User: The target is ribosomal RNA small subunit methyltransferase E from Flavobacterium's fellow Bacteroidota genus, Flammeovirga.

Target sequence: MRLFYHSNIDSNKQEVVLQPEDSKHIVRVLRMKQGNELQLMDGKGFRYTCNIKDANQKKCLVTIISVEELPQVAANVHLGIAPTKNMDRIEFFLEKAIEIGVASITFFYSTHSERKNLKLERLERIAVSAMKQSRKYWLPELSLAKNLDEVFLSPIKNKYIAYVPTAATENLFQKLTANEDTFVLVGPEGGFSEEEADKAKQKGFEWVSLGTERLRTETAGIVAVQMMNMSYLK

Starting minibinder: DQEEKEDLAVELVYEYLESLNSSGYSNEEFKKLVELAVKSLEDVKDTDLIEHLIKYYSKYDTIRNRIIVEALKKVLEKKQ

The predicted pose of the binder on its target:
Amino acid sequence: MRLFYHSNIDSNKQEVVLQPEDSKHIVRVLRMKQGNELQLMDGKGFRYTCNIKDANQKKCLVTIISVEELPQVAANVHLGIAPTKNMDRIEFFLEKAIEIGVASITFFYSTHSERKNLKLERLERIAVSAMKQSRKYWLPELSLAKNLDEVFLSPIKNKYIAYVPTAATENLFQKLTANEDTFVLVGPEGGFSEEEADKAKQKGFEWVSLGTERLRTETAGIVAVQMMNMSYLK
Amino acid sequence: DQEEKEDLAVELVYEYLESLNSSGYSNEEFKKLVELAVKSLEDVKDTDLIEHLIKYYSKYDTIRNRIIVEALKKVLEKKQ
Repeated sequence: MRLFYHSNIDSNKQEVVLQPEDSKHIVRVLRMKQGNELQLMDGKGFRYTCNIKDANQKKCLVTIISVEELPQVAANVHLGIAPTKNMDRIEFFLEKAIEIGVASITFFYSTHSERKNLKLERLERIAVSAMKQSRKYWLPELSLAKNLDEVFLSPIKNKYIAYVPTAATENLFQKLTANEDTFVLVGPEGGFSEEEADKAKQKGFEWVSLGTERLRTETAGIVAVQMMNMSYLK
Repeated sequence: DQEEKEDLAVELVYEYLESLNSSGYSNEEFKKLVELAVKSLEDVKDTDLIEHLIKYYSKYDTIRNRIIVEALKKVLEKKQ
């Protein structure tokens, strides 16, 4: 069954007029007709099964048949990450993080960040596409922090920063506990400065490793998201 | 009729592009396959649906969608 994103669905109304671009796609490309079924999702956990009432290529009208509330996958998984220089690597990271499961991603700039002009609106569109592709029903919260100090003030109690000053630094997975909100910070490819790591520690972040090998920022982000998801198995 | 045949051709290309988009091909292999797939649209006289597909794939600015958009734009250029 075909699935479309429609962010503003009033469940008290029985009918939805689809956006012009979706309407044209449904009617002309997919060649769907009156009586055909499709699904809408709002990114807020609801999936609507609908019937096409008027297959109009400019204003496709659908009737809501049923509504299903879907659970939020990885509701406790929160990541902060410095954006990479190459936008394609940021996009790859975002797609994979959403596929694995993430509740929020906070982008931030640090001393060693190469990119300082991130366009959040572009990433939000990519997140919608990734959510649809992986059949997730909760749109992850995306934000861009004004500065790293704002990130360090997170109210999440279980908070970690990927910073490895010595080989004795414990692995993130060993520190994680199941079913608790968790916030992990991943720095740029140049890493966090000593001053940044110390300040994070003063604000309650624990220093952790993501493994024994050096990882590119986007890889480190994916690994952190996966480790947080695996903690549900504990 | 001809309009129905052209609309069906666009639908079939779209479904194939979606299949490729979920594939494990390298970007270089993906580009080659996309370029071959959209060639069949060079014979489509009504370019409205091709222009729609360009807008559709441009909405989500991924590497793979950019490859698709570039290939579709080349189809339109040959019609000028």

Expert: All structures and changes in binding here come from prediction, not measurement.

User: What happens with the binder edits Leu49 to Tyr and His52 to Ser, both in helix 3?

Expert: The pair is predicted to diminish binding greatly, so the starting design remains the current lead. Leu49 rests against target Arg28, while His52 touches target Glu21, Lys24 and His25 and hydrogen bonds to His25. The variant cannot be placed reliably. Serine is probably too small to replace the ring, though either edit could be responsible.

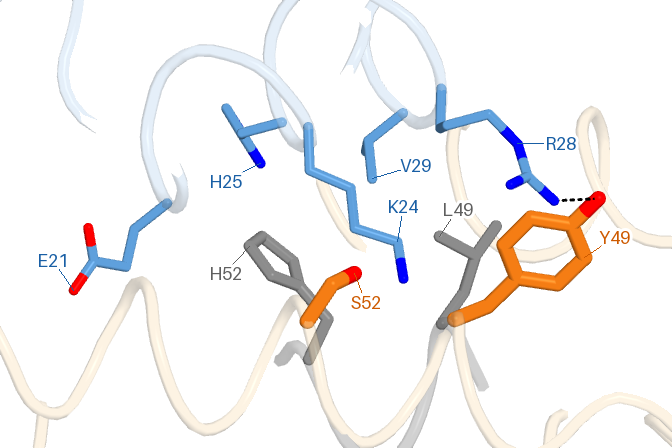
Leu49 to Tyr and His52 to Ser, with old side chains gray, new ones orange, and target Glu21, Lys24, His25, Arg28 and Val29 blue. Each close-up shows one of several predicted models, with close polar atoms joined by dashes; a bond that most other predictions lack is treated as absent in the text.

User: What about Glu11 to Lys in helix 1, with Lys59 to Arg in helix 3?

Expert: This variant outperforms the start in silico and becomes the current lead. Position 11 trades its salt bridge to target Arg31 for packing against Val29 and Leu30, despite the like charge of target Arg2 nearby. Where Lys59 only grazes the target, Arg59 lies against Glu21 and forms a salt bridge with Asp22, though it also nears target Lys132. Arginine plausibly suits this acidic patch, but the trial does not separate the edits.

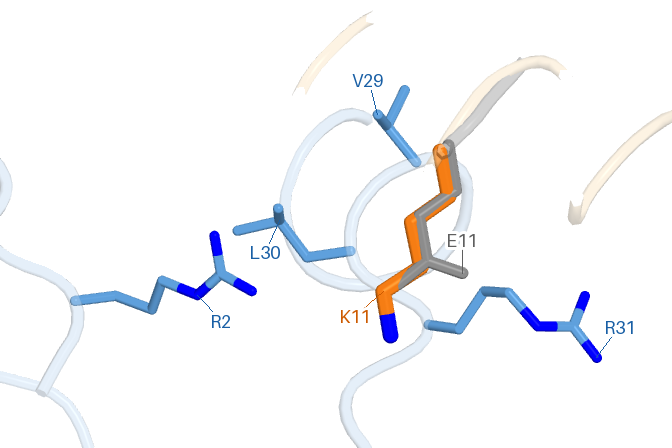
Glu11 to Lys beside target Arg2, Val29, Leu30 and Arg31.

User: How does Arg59 to His fare?

Expert: It underperforms the current lead by a wide margin in silico, so Arg59 stays. Histidine loses the salt bridge to target Asp22 and hardly reaches Glu21, while binder Lys11, Tyr56 and Tyr60 each lose some packing. The acidic patch appears to favor arginine's reach and charge over a shorter, mostly neutral ring.

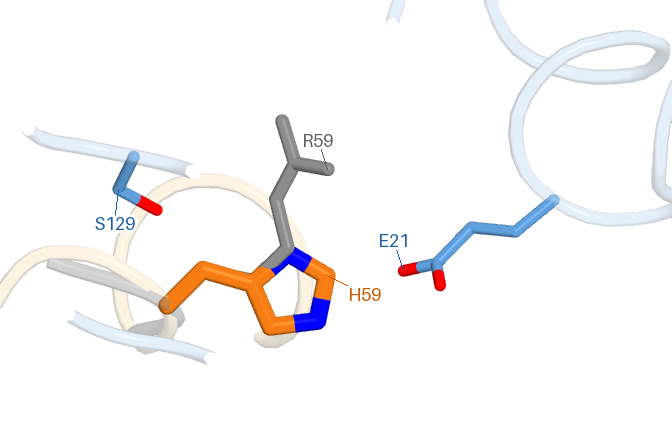
Arg59 to His with target Glu21 and Ser129, the old binder laid onto the new pose.

User: And Leu49 to Ile, with Ile63 to Lys in helix 4?

Expert: Together they are predicted to diminish binding, and neither is kept. Ile49 retains leucine's contact with target Arg28 and adds Val29. Lys63 keeps a backbone hydrogen bond to target Glu91 but loses isoleucine's packing against Asp88 and Glu91, forming no salt bridge in return. Placing a positive charge near acids does not guarantee that they pair.

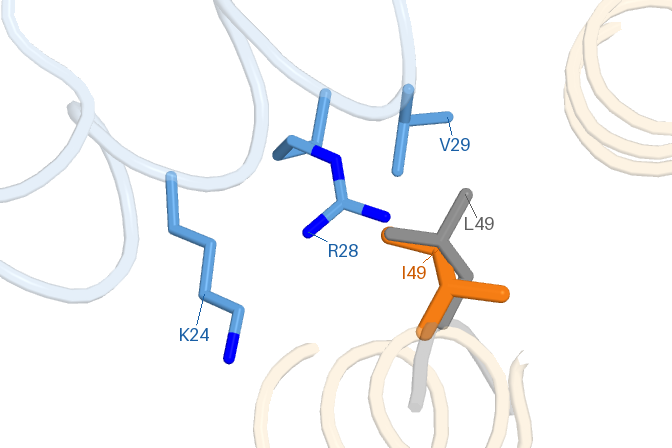
Leu49 to Ile near target Lys24, Arg28 and Val29.

User: What comes of Glu4 to Gln in helix 1 and Leu53 to Arg in helix 3?

Expert: In silico, the variant underperforms severely and is dropped. In the current lead, Glu4 forms a salt bridge with target Arg31, and Leu53 sits against target Val29. No dependable arrangement emerges after the edits. Removing the acid could hurt, as could pushing a charge against a nonpolar valine.

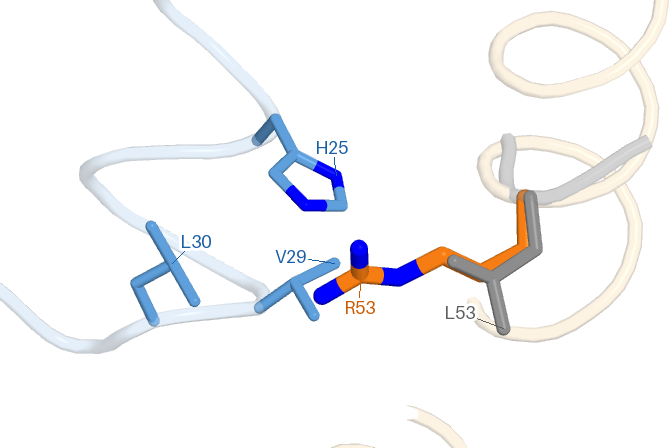
Leu53 to Arg with target His25, Val29 and Leu30, the variant laid onto the earlier design's pose.

User: What does Leu8 to Ala do in helix 1?

Expert: Predicted binding is essentially unchanged, and the current lead keeps Leu8. Leucine touches target Arg31, whereas alanine makes no lasting contact, which suggests that this packing contributes little.

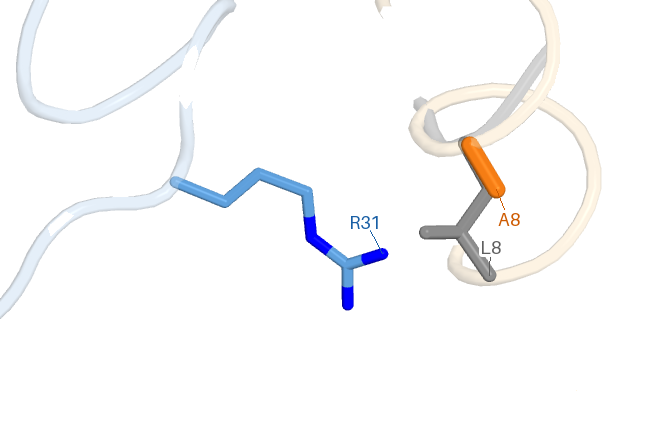
Leu8 to Ala beside target Arg31.

User: How about His52 to Ser with Asp61 to Leu, in the loop after helix 3?

Expert: These edits are predicted to diminish binding sharply and are discarded. They remove the ring that nestles against target Glu21, Lys24 and His25, along with the acid that pairs with target Arg122, and the resulting complex is too uncertain to read. Both trials containing Ser52 fare poorly, which points toward His52 mattering, although neither tests it alone.

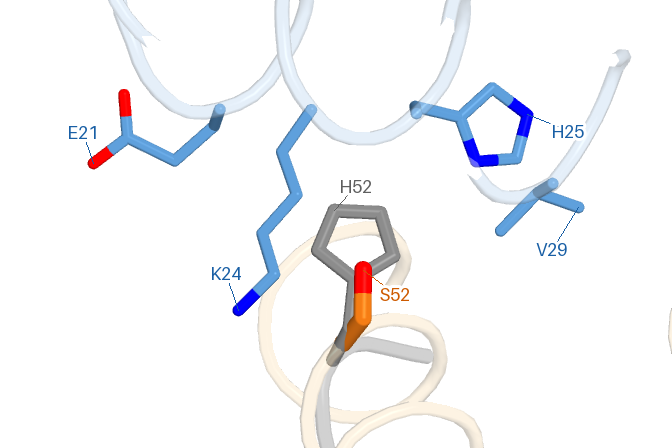
His52 to Ser among target Glu21, Lys24, His25 and Val29.

User: What follows from Tyr56 to Lys in helix 3, plus Ile63 to Arg?

Expert: The combination underperforms heavily in silico, leaving the current lead in place. Tyr56 lies against target Glu21 and His25, and Ile63 against target Asp88 and Glu91. The variant has no trustworthy placement. Flexible, charged side chains may be poor substitutes for that packing, but the cost cannot be divided between them.

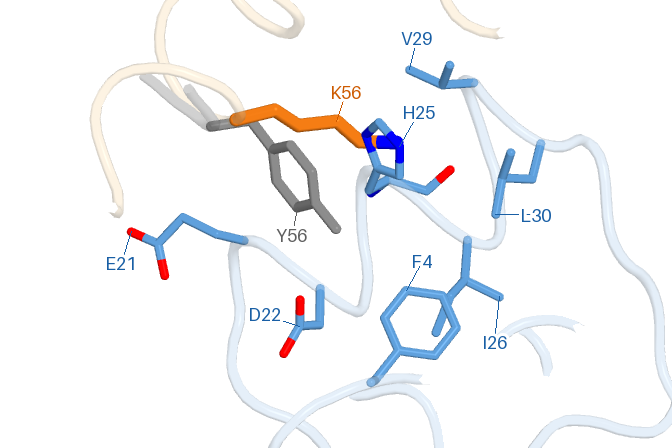
Tyr56 to Lys near target Phe4, Glu21, Asp22 and His25, the variant laid onto the earlier design's pose.

User: And Thr62 to Tyr, in the binder's loop?

Expert: This edit is predicted to diminish binding, so Thr62 stays. Threonine touches target Glu91, while tyrosine instead contacts Glu95 and hydrogen bonds to it. Meanwhile, binder Ile63 loses its packing and its backbone hydrogen bond to target Glu91. The bulky ring seems to gain its contact at its neighbor's expense.

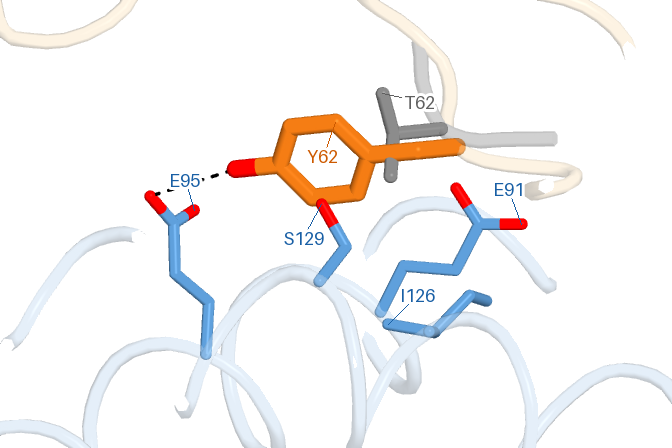
Thr62 to Tyr with target Glu91, Glu95, Ile126 and Ser129.

User: What is the effect of Asp7 to Trp in helix 1?

Expert: Tryptophan is predicted to boost binding and joins the current lead. Asp7 forms salt bridges with target Arg28 and Arg31. Trp7 instead lies against Arg31 and hydrogen bonds to the target backbone at Arg28 and Val29. Its broad ring and hydrogen-donating nitrogen apparently outweigh the lost charge pairs, even as binder Lys11 and Leu53 lose packing against target Leu30 and Val29, respectively.

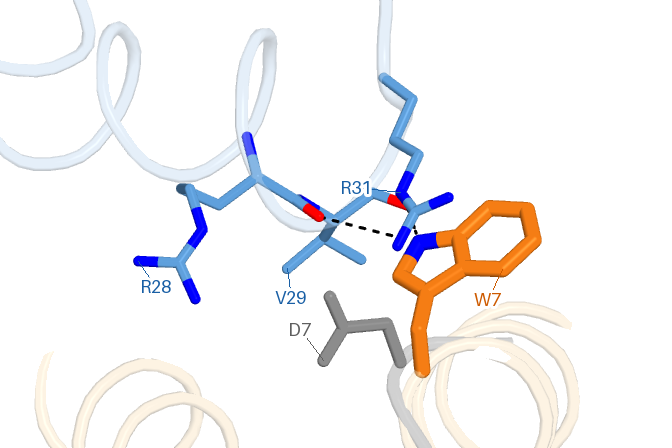
Asp7 to Trp beside target Arg28, Val29 and Arg31.

User: How do Lys11 to Tyr and Leu53 to Asn do together?

Expert: They underperform drastically in silico and are not carried forward. In the current lead, Lys11 sits near the like charge of target Arg2, and Leu53 only brushes target His25. Those sparse contacts do not explain the result, and the variant yields no reliable complex. One possibility is that asparagine, a poor helix former, unsettles the binder itself.

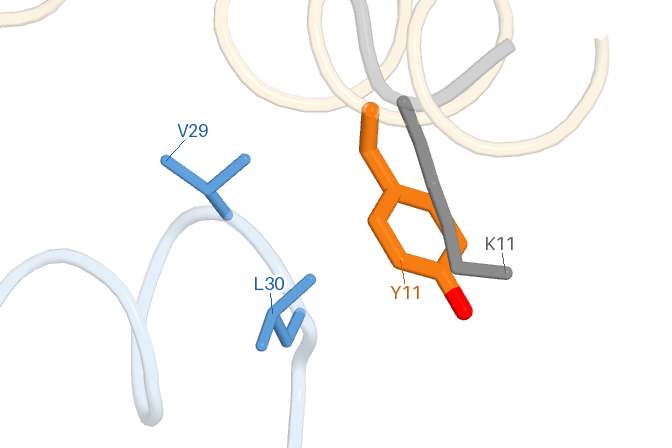
Lys11 to Tyr near target Val29 and Leu30.

User: What about Glu4 to Ile with Trp7 to Glu?

Expert: The pair is predicted to diminish binding, so the current lead stands. Ile4 loses the salt bridge to target Arg31 and scarcely meets it. Glu7 pairs with target Arg28 and Arg31, replacing tryptophan's packing and backbone hydrogen bonds. This fits a preference for tryptophan over an acid at position 7, though losing Glu4 may contribute.

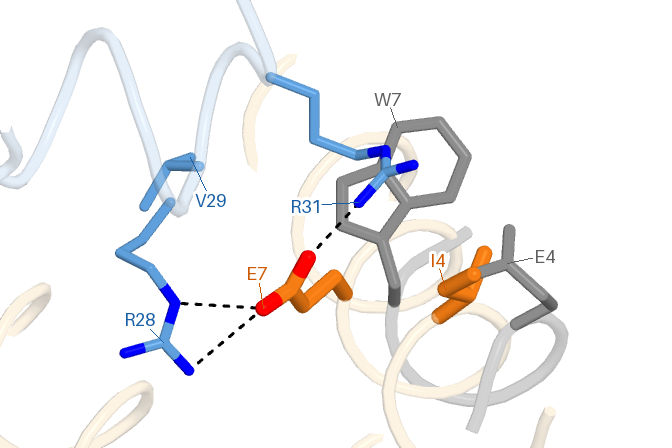
Glu4 to Ile and Trp7 to Glu with target Arg28, Val29 and Arg31.

User: What happens with Ile63 to Val?

Expert: It performs on a par with the current lead in silico and is not adopted. Valine keeps the contact with target Asp88 and the backbone hydrogen bond to Glu91, but no longer packs against Glu91. That extra packing appears dispensable.

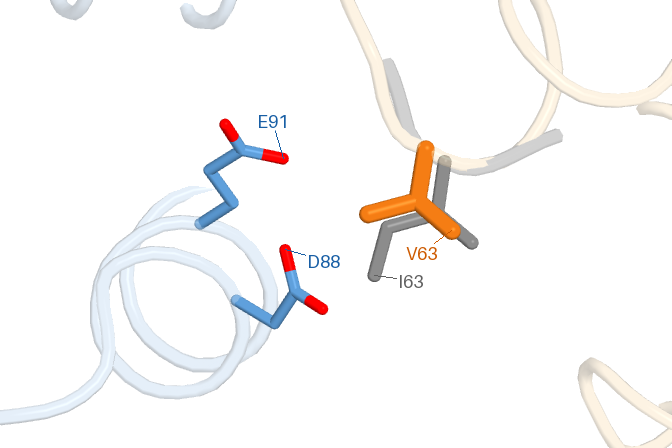
Ile63 to Val beside target Asp88 and Glu91.

User: And Ile63 to His with Arg66 to Asn, both in helix 4?

Expert: This design outperforms in silico and takes over as the current lead. His63 keeps only the backbone hydrogen bond to target Glu91. Asn66 gives up arginine's salt bridges to target Asp88 and Glu91, but also removes a positive charge beside target Arg122. Binder Asp61 gains packing and a backbone hydrogen bond with Arg122, plus a salt bridge to target Arg125. Relieving repulsion may let the loop settle closer, though neither edit can be credited alone.

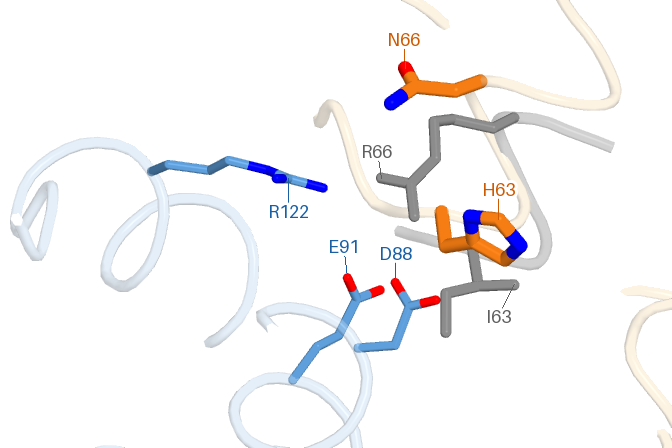
Ile63 to His and Arg66 to Asn with target Asp88, Glu91 and Arg122.

User: What comes of Trp7 to Asp alongside Tyr56 to Trp?

Expert: These edits are predicted to diminish binding and are set aside. Asp7 restores the salt bridges to target Arg28 and Arg31 at the cost of tryptophan's contacts. Trp56 retains tyrosine's packing against target Glu21 and His25 and adds Phe4 and Asp22. Undoing the earlier gain at position 7 could explain the decline, so the value of Trp56 remains unclear.

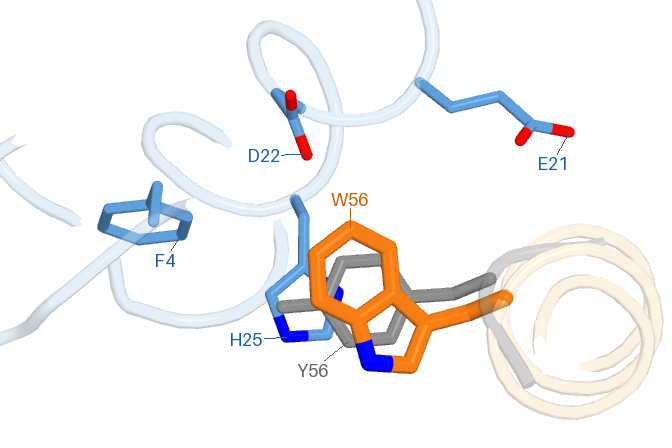
Tyr56 to Trp among target Phe4, Glu21, Asp22 and His25.

User: How does Leu49 to Tyr fare on its own?

Expert: It underperforms in silico, and Leu49 stays. Both side chains rest against target Arg28, but with tyrosine, binder Trp7 loses its hydrogen bond to that residue's backbone. Binder Glu3 and Asp46 gain salt bridges to target Arg31 and Arg28, respectively, apparently without compensating. The larger ring may disturb the fit around Arg28.

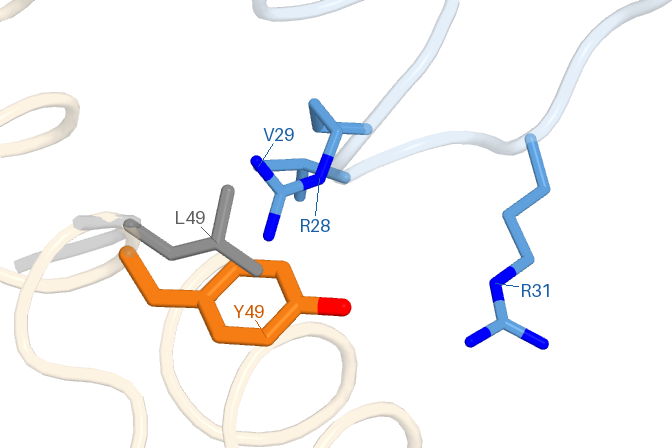
Leu49 to Tyr near target Arg28, Val29 and Arg31.

User: What about Lys11 to Phe, with Asp48 to Glu in helix 3?

Expert: Predicted binding holds about level, so the current lead is unchanged. Phe11 removes the like charge near target Arg2 but only skims the surface. Glu48 preserves aspartate's salt bridges to target Lys24 and Arg28 and adds packing against Lys24. Either acid seems acceptable, unless the edits offset each other.

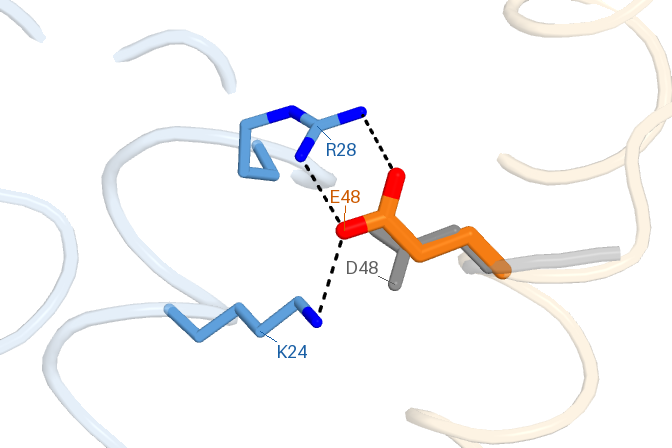
Asp48 to Glu beside target Lys24 and Arg28.

User: Which design comes out best overall?

Expert: The best carries Asp7 to Trp, Glu11 to Lys, Lys59 to Arg, Ile63 to His and Arg66 to Asn. It far outperforms the start in silico, and its interface is predicted with confidence.

Final sequence: DQEEKEWLAVKLVYEYLESLNSSGYSNEEFKKLVELAVKSLEDVKDTDLIEHLIKYYSRYDTHRNNIIVEALKKVLEKKQ

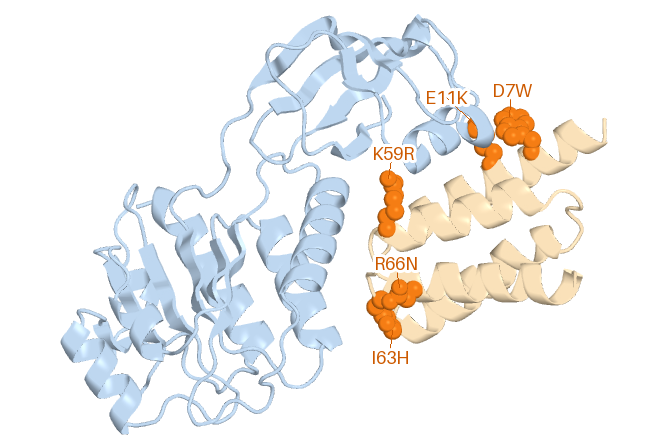
The whole final complex, with the target pale blue, the binder pale orange and side chains that differ from the start as orange spheres.

User: What does this target want from a binder?

Expert: The predictions favor ring packing flanked by matching charges along the target's stretch from Glu21 to Arg31. Single edits give the clearest support to tryptophan at binder position 7, against target Arg31 and the nearby backbone, and arginine at 59, reaching target Asp22. Binder Tyr14, His52 and Tyr56 gather around target His25, while acids at binder positions 4, 15 and 48 meet target Arg31, Arg2, and Lys24 with Arg28, respectively. None of these rings or acids is tested alone.

At the neighboring patch, the favored design sets binder Tyr60 against target Arg125 and Val128, and binder Asp61 against target Arg122 and Arg125. It pairs His63, with its backbone hydrogen bond to target Glu91, with a neutral Asn66.

The predictions disfavor bulky tyrosine at binder positions 49 and 62, histidine at 59, and an acid in place of Trp7. Replacing His52, Leu53 or Tyr56 with small polar or charged residues also looks risky, though that evidence comes from paired edits. Extra salt bridges are no sure guide, since each predicted improvement gives up an existing one.